Side chains at the interface of a minibinder and a YbaB/EbfC protein

The surface our binder covers is mostly helical. It takes in a methionine-rich stretch near the target's N terminus, a second stretch near its C terminus, and neighboring loop and strand residues. The target is a bacterial nucleoid-associated protein of the YbaB/EbfC family.

Target sequence: MMNPFKMLGDVNAMRKQAAQIQKALEKEEIEGRDGNIRVLMSGNQQVKTVEIDGVPNEQLKRAFNDAIKRSQQVAAGILAQLSKNFQS

The binder has 68 residues and two helices, and starts as: NREEIAEAMRTFLKFLNAKRKEAVEMKQAYEKQGGGEADRFAKGLEGLISSLRDMYIGLEIRLEALEN

Predicted structure:
Amino acid sequence: MMNPFKMLGDVNAMRKQAAQIQKALEKEEIEGRDGNIRVLMSGNQQVKTVEIDGVPNEQLKRAFNDAIKRSQQVAAGILAQLSKNFQS
Amino acid sequence: NREEIAEAMRTFLKFLNAKRKEAVEMKQAYEKQGGGEADRFAKGLEGLISSLRDMYIGLEIRLEALEN
């Protein structure tokens, strides 16, 4: 049986690795276009730019990020509930 | 390169879930053992299980976004 101090160490190392993955995802850029609209997102679901006819639109960018944040909170709640059912 | 990141994330997610299951089994073993020290370890493991679950959920959401 693994001792609890090793488990704590493993979790802390995994926490650091998760942070490194998040930083790598933040550097990835994903572009979407439809006509005169351009959206640039990071790989970690952050909208970096919204352009209409090449002109940045900060209000729309903030609205998209707010909706994404709310969606992530809902998904996290659902997945947390389902994860409790994965116990052996 | 994006595919490589996604594949690494899938591997890490499997590792997170495996560690979560190990922590659950360890917590249950200490709960069966009982006693002050074992109960303290079981309580600490519940916190670690929650942390592993949160990391799993957060990264799974990010992986879905990366693949869409």

Every structure and outcome here comes from computation, and none from experiment. We compare each mutant with the reference, the best design so far, and carry edits forward only when the mutant ranks higher. Our first reference is the starting design, which cannot be placed on the target with confidence.

Does E60K make this a better binder? Prediction: no, a worse one. The edit reverses a charge on binder helix 2. Neither design has a reliable placement, so contacts cannot tell us why, and E60 stays.

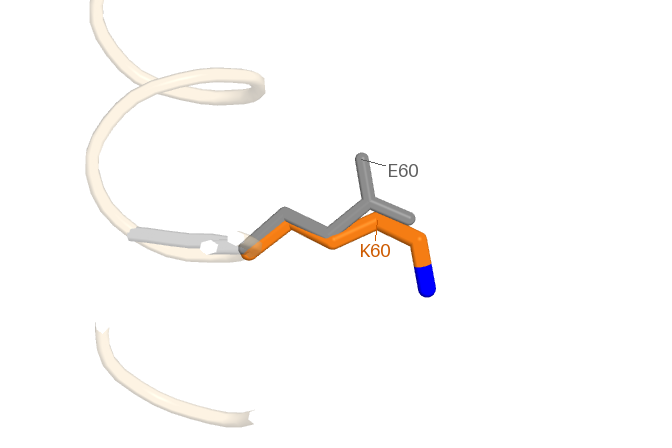
E60K, with the old binder laid onto the new pose, the old side chain gray and the new one orange; target residues are blue in close-ups, but none is near enough here. Each close-up shows one of several predicted models, with close polar atoms joined by dashes; the description keeps to bonds found in a majority of the models.

Should M9W bind the target worse than the reference? Prediction: yes, worse. A flexible methionine on helix 1 becomes a large, rigid tryptophan. Bulk could be the trouble, but with both poses uncertain that is only a guess.

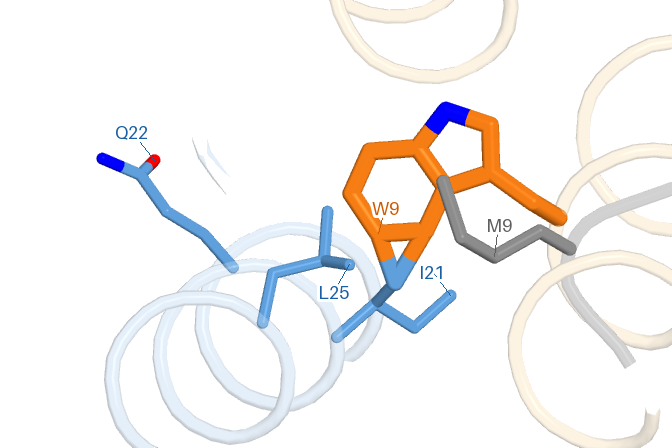
M9W, with target I21, Q22 and L25.

What does M26W+I57Y do to the interaction? Prediction: it loosens it. Each binder helix receives an aromatic ring. We still have no dependable pose and cannot divide the blame, so the starting design remains the reference.

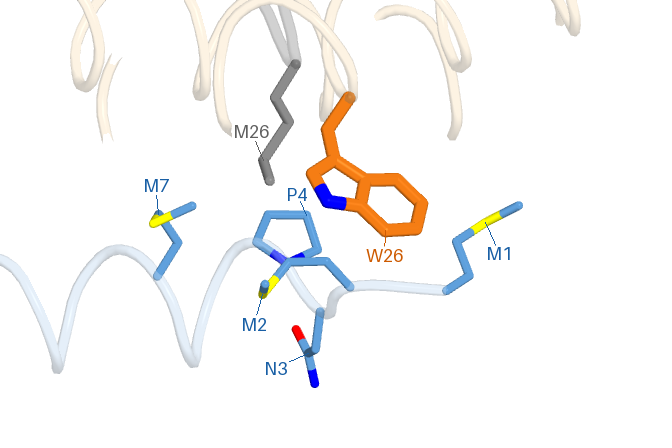
M26W, with target M1, M2, N3, P4 and M7.

Does N17P bind better or worse than the reference? Prediction: better, and we carry it forward. The binder now takes a definite position, with its P17 against N85 and F86 in the target's C-terminal loop. Proline usually disturbs a helix because it has no backbone hydrogen to donate. Here it may bend helix 1 usefully, or simply offer a nonpolar ring to the target's phenylalanine.

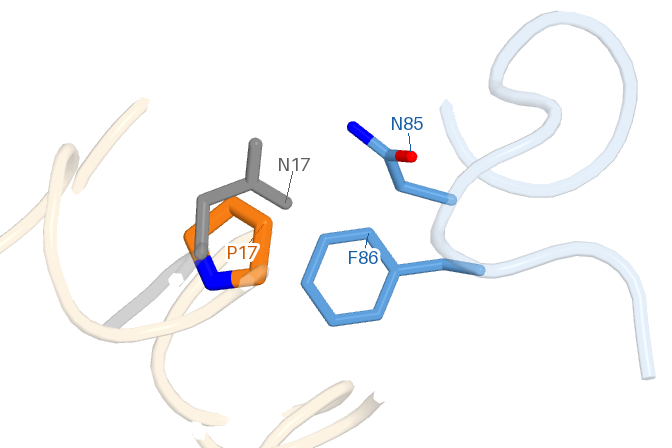
N17P, with target N85 and F86.

Would I57F bind less well than the reference? Prediction: no, about as well. On helix 2, the isoleucine rests on target A76 and A80, while the phenylalanine meets L79, A80 and S83. This looks like an even trade of one patch for another, and we retain I57.

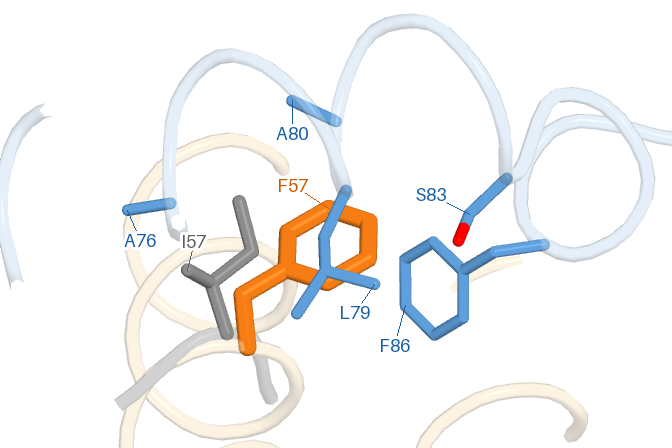
I57F, with target A76, L79, A80, S83 and F86.

Is Y56I worth pursuing for binding? Prediction: no, it binds worse. The tyrosine on helix 2 lies against target F86, and with isoleucine the binder's placement becomes uncertain. A short, branched side chain probably cannot replace the meeting of two aromatic rings.

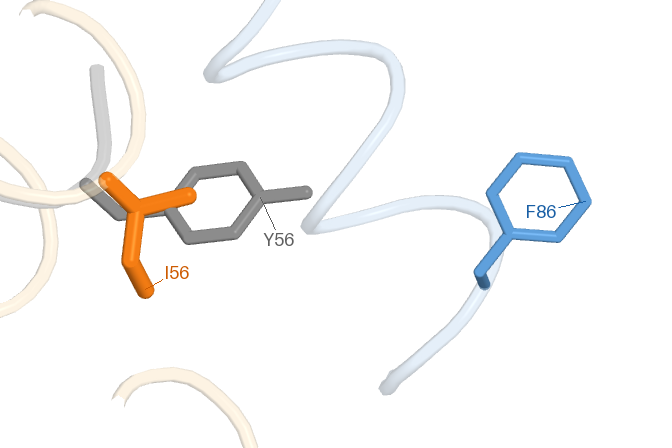
Y56I, with target F86.

Does I57R+R62E improve the binder? Prediction: no, it makes it worse. In the reference, binder I57 covers target A76 and A80, and binder R62 leans on target L25. The mutant has no trustworthy pose. A charge may sit poorly on the alanines, or glutamate may be too short to reach the leucine; the pair does not tell us which.

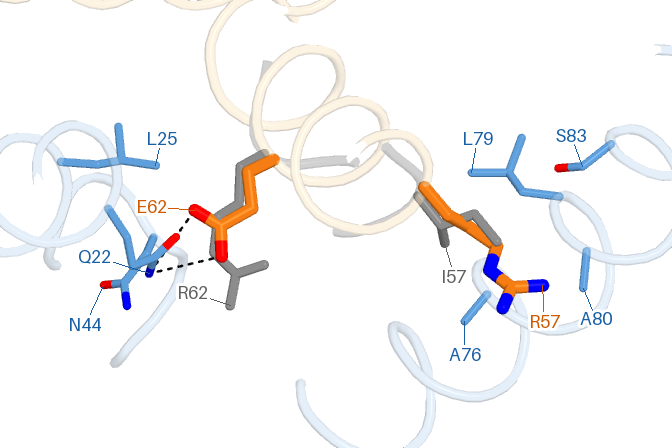
I57R+R62E, with target Q22, L25, N44, A76, L79, A80 and S83.

Should we expect R2L to bind worse than the reference? Prediction: no, it should bind better, and it becomes the reference. At the start of helix 1, both side chains touch target E28 and I30. Arginine shows no salt bridge to that glutamate, so leucine may supply the useful packing without an unneeded charge. The predicted gain comes even though binder R53 loses contact with target F86.

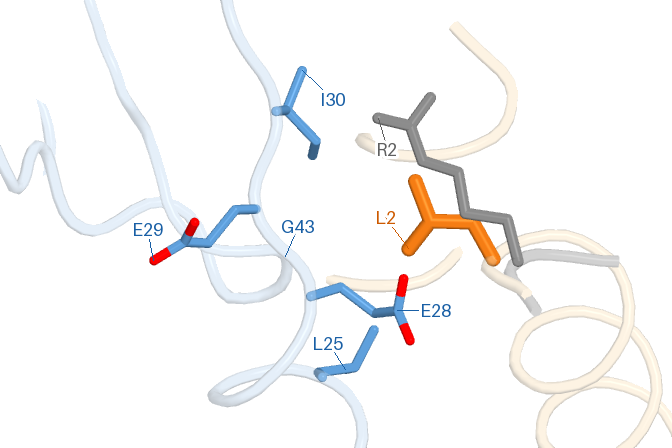
R2L, with target L25, E28, E29, I30 and G43.

What happens to the interaction with I5Y? Prediction: it loosens. The tyrosine on helix 1 keeps isoleucine's contacts with target A24, L25 and E28, and adds a hydrogen bond to E28. Elsewhere, however, binder F12, M55 and R62 part from target I21, A18 and L25, respectively. The larger ring seems to prop the surfaces apart, at a cost the hydrogen bond does not repay.

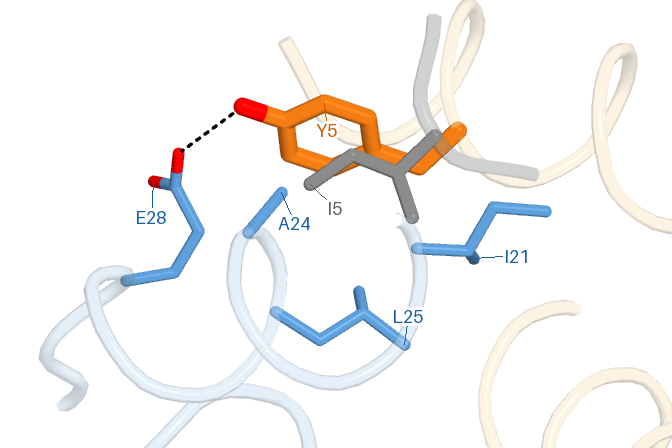
I5Y, with target I21, A24, L25 and E28.

Is binding better or worse with I5W? Prediction: worse, so I5 stays. Tryptophan keeps target A24 and reaches I21, but gives up L25 and E28. Binder M55 and R62 again lose target A18 and L25. Taken together, the two aromatic mutants suggest a space sized for a compact side chain.

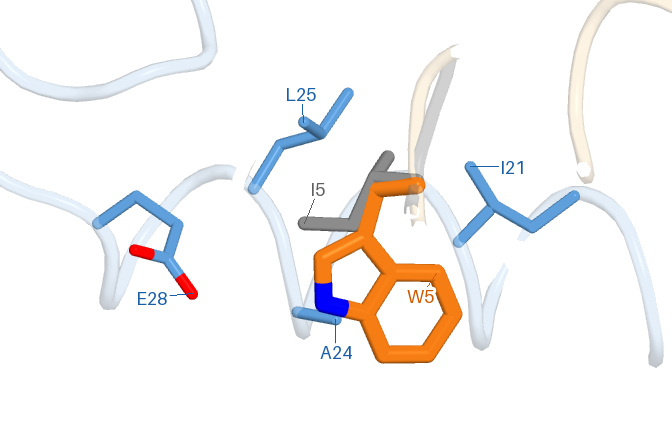
I5W, with target I21, A24, L25 and E28.

Would L48K hold the target less well than the reference does? Prediction: no, about as well, and the reference stands. The leucine on helix 2 sits among target M7, L8 and V11. Lysine loses M7, keeps the other two and forms a hydrogen bond to target N12. Its carbon chain plausibly does much of leucine's work while its charged tip finds a polar partner.

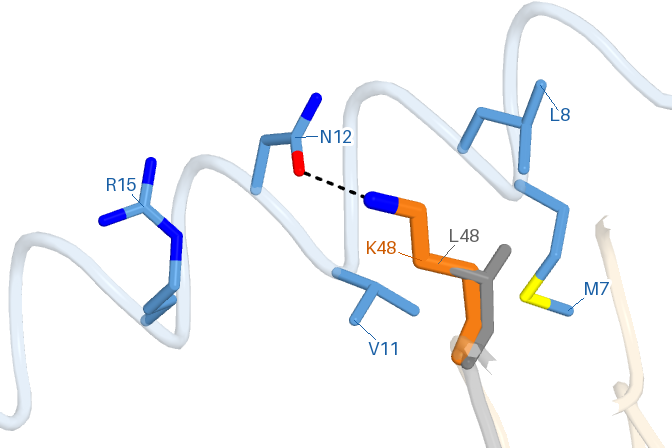
L48K, with target M7, L8, V11, N12 and R15.

Is L2Y worth taking further? Prediction: no, it binds worse. Tyrosine preserves leucine's contacts with target E28 and I30 and extends to G43. Meanwhile, binder L52 comes away from target M14, and binder M55 from target A18. As at position 5, a ring near the start of helix 1 appears to unsettle the packing of helix 2.

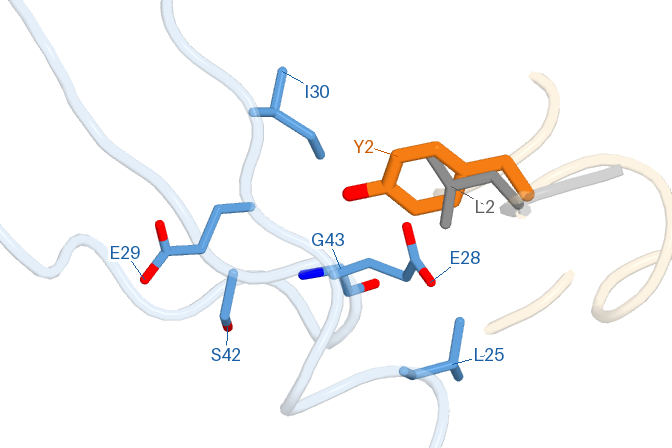
L2Y, with target L25, E28, E29, I30, S42 and G43.

Does K21Q give us a better binder? Prediction: no, it is no different. Neither lysine nor glutamine makes a consistent target contact from this spot on helix 1, which probably explains why the charge matters so little. We leave K21 in place.

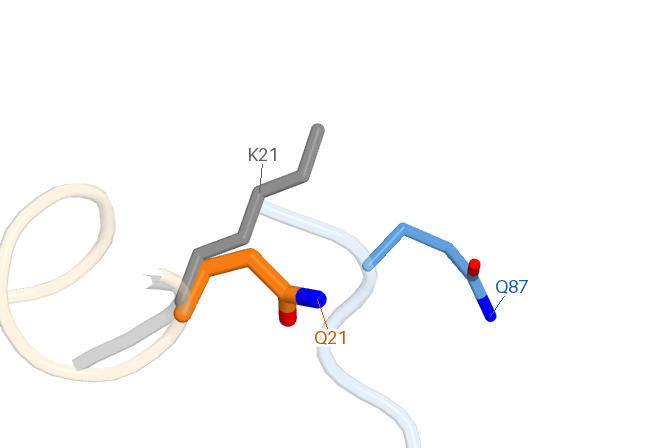
K21Q, with target Q87.

Should R53V bind worse than the reference? Prediction: yes, far worse. The arginine on helix 2 lies against target A80 and donates a hydrogen bond to its backbone. With valine, the binder can no longer be placed reliably. Losing that bond may contribute, but valine also removes a polar group and, being branched close to the backbone, suits a helix poorly.

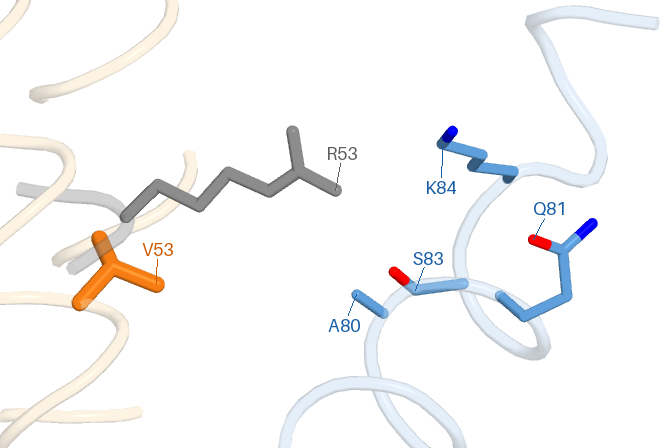
R53V, with target A80, Q81, S83 and K84.

How does F15Q affect the interaction? Prediction: it tightens it, and the edit joins the reference. The phenylalanine on helix 1 only grazes target M14, and glutamine just brushes M14 and Q17. A polar side chain may be more comfortable at this rim than a largely unused hydrophobic ring. Binder L59 also gains contact with target A18, which suggests a small change in seating.

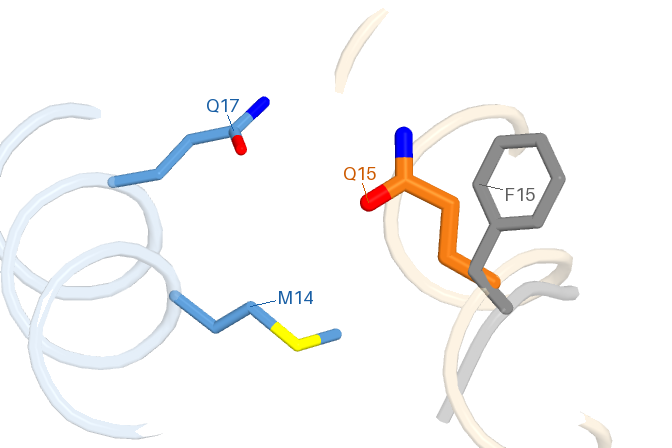
F15Q, with target M14 and Q17.

Does R53D bind the target better or worse? Prediction: neither, it is about the same, and we keep R53. In the current reference, the arginine touches target A80 and K84 and forms hydrogen bonds to the A80 backbone and to S83. Aspartate gives all that up for a glancing touch on target Q87. Lost contacts alone therefore cannot explain the valine result. Polarity may matter more, although the two mutants come from different references.

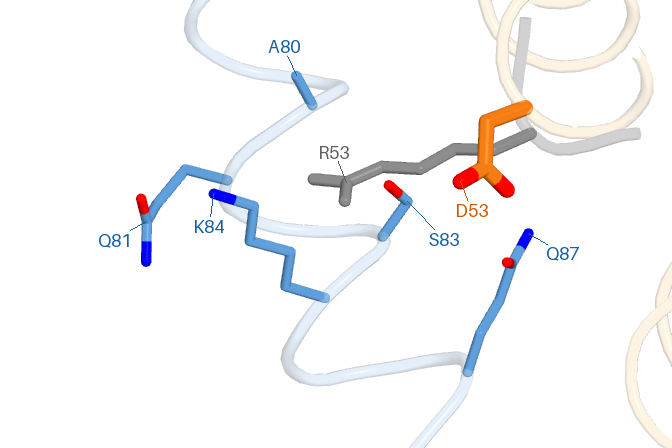
R53D, with target A80, Q81, S83, K84 and Q87.

Would L52Y+E60D bind less well than the reference? Prediction: yes, less well. On helix 2, L52 meets target V11 and M14, whereas tyrosine keeps only V11. Shortening binder E60 to aspartate leaves little contact with target L79, and binder K19 separates from target M7 and D10. Crowding by the ring is plausible, but neither edit is tested alone, and we drop both.

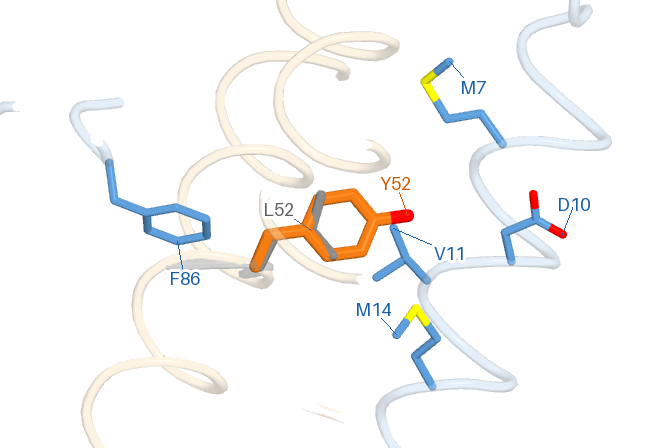
L52Y, with target M7, D10, V11, M14 and F86.

Is E60K worth pursuing on the present reference? Prediction: not for binding, which is unchanged, so E60 remains. Glutamate and lysine both rest on target L79, presumably through their carbon chains. The same edit ranks worse on the starting design, a reminder that its effect depends on the rest of the binder.

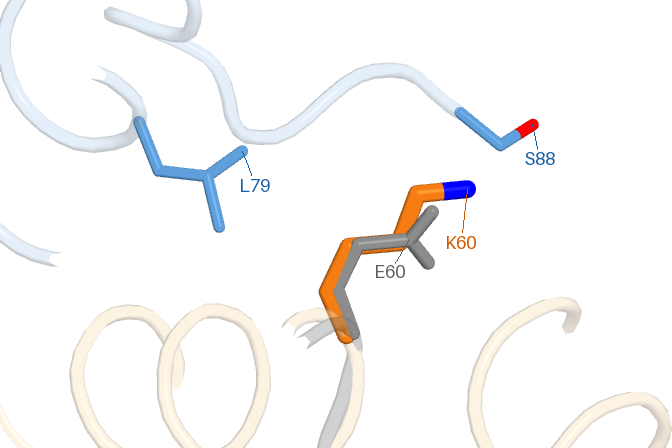
E60K, with target L79 and S88.

Does M9I+L48Q make this a better binder? Prediction: yes, it does, and we keep both edits. On helix 1, isoleucine retains methionine's contact with target I21 but not with L25. On helix 2, glutamine preserves leucine's contacts with target M7, L8 and V11 and adds a hydrogen bond to the L8 backbone. Binder R62 gains a hydrogen bond to the backbone of target N44, while binder M55 loses target A18. The new bonds may outweigh the lost packing, but we cannot credit either edit separately.

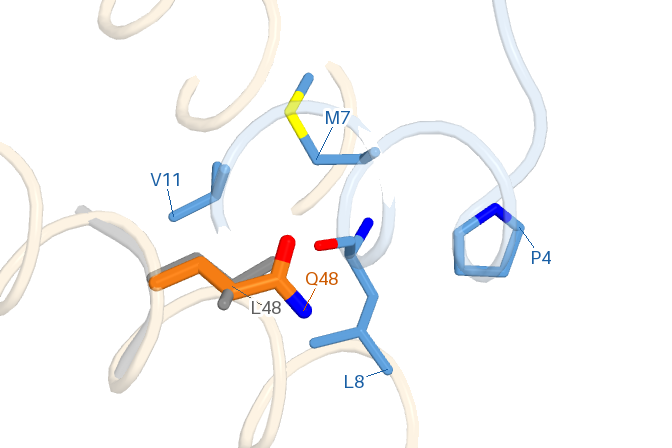
L48Q, with target P4, M7, L8 and V11.

The best design of the series thus carries R2L+M9I+F15Q+N17P+L48Q. It is predicted to bind far better than the start, and its interface is modelled with confidence.

Final sequence: NLEEIAEAIRTFLKQLPAKRKEAVEMKQAYEKQGGGEADRFAKGLEGQISSLRDMYIGLEIRLEALEN

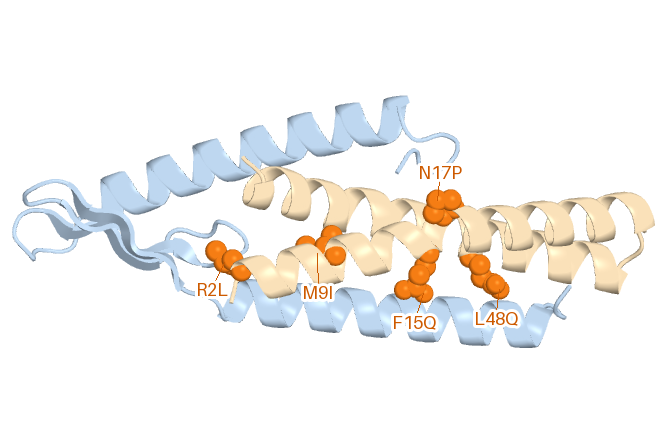
The whole final complex, with the target pale blue, the binder pale orange and the side chains that differ from the start as orange spheres.

So what does this target want from a binder? Along its N-terminal helix, the predictions favor closely fitted, mostly nonpolar side chains. Binder L2, I5 and I9 cover the target from I21 to I30, while binder F12, L16, L52, M55 and L59 line the stretch from V11 to Q22. Binder M26, Y30, F41 and L45 gather around target P4 and M7. Polar links accompany this packing: binder K19 forms a salt bridge with target D10, and binder Q48 and R62 reach the target backbone at L8 and N44. Many of these positions are never varied alone, so their roles rest on the modelled structure.

On the target's C-terminal side, the predictions favor an aromatic ring at binder position 56 against target F86, and isoleucine or phenylalanine at 57 against target L79 and A80. They also prefer proline to asparagine at binder position 17, and glutamine to phenylalanine at the rim position 15. They tolerate either charge at 53 and, in a well-seated binder, at 60. They argue against valine at 53, isoleucine at 56, and large aromatic rings at 2, 5 and probably 9. Above all, the predictions favor side chains that fit their own site without disturbing the packing elsewhere.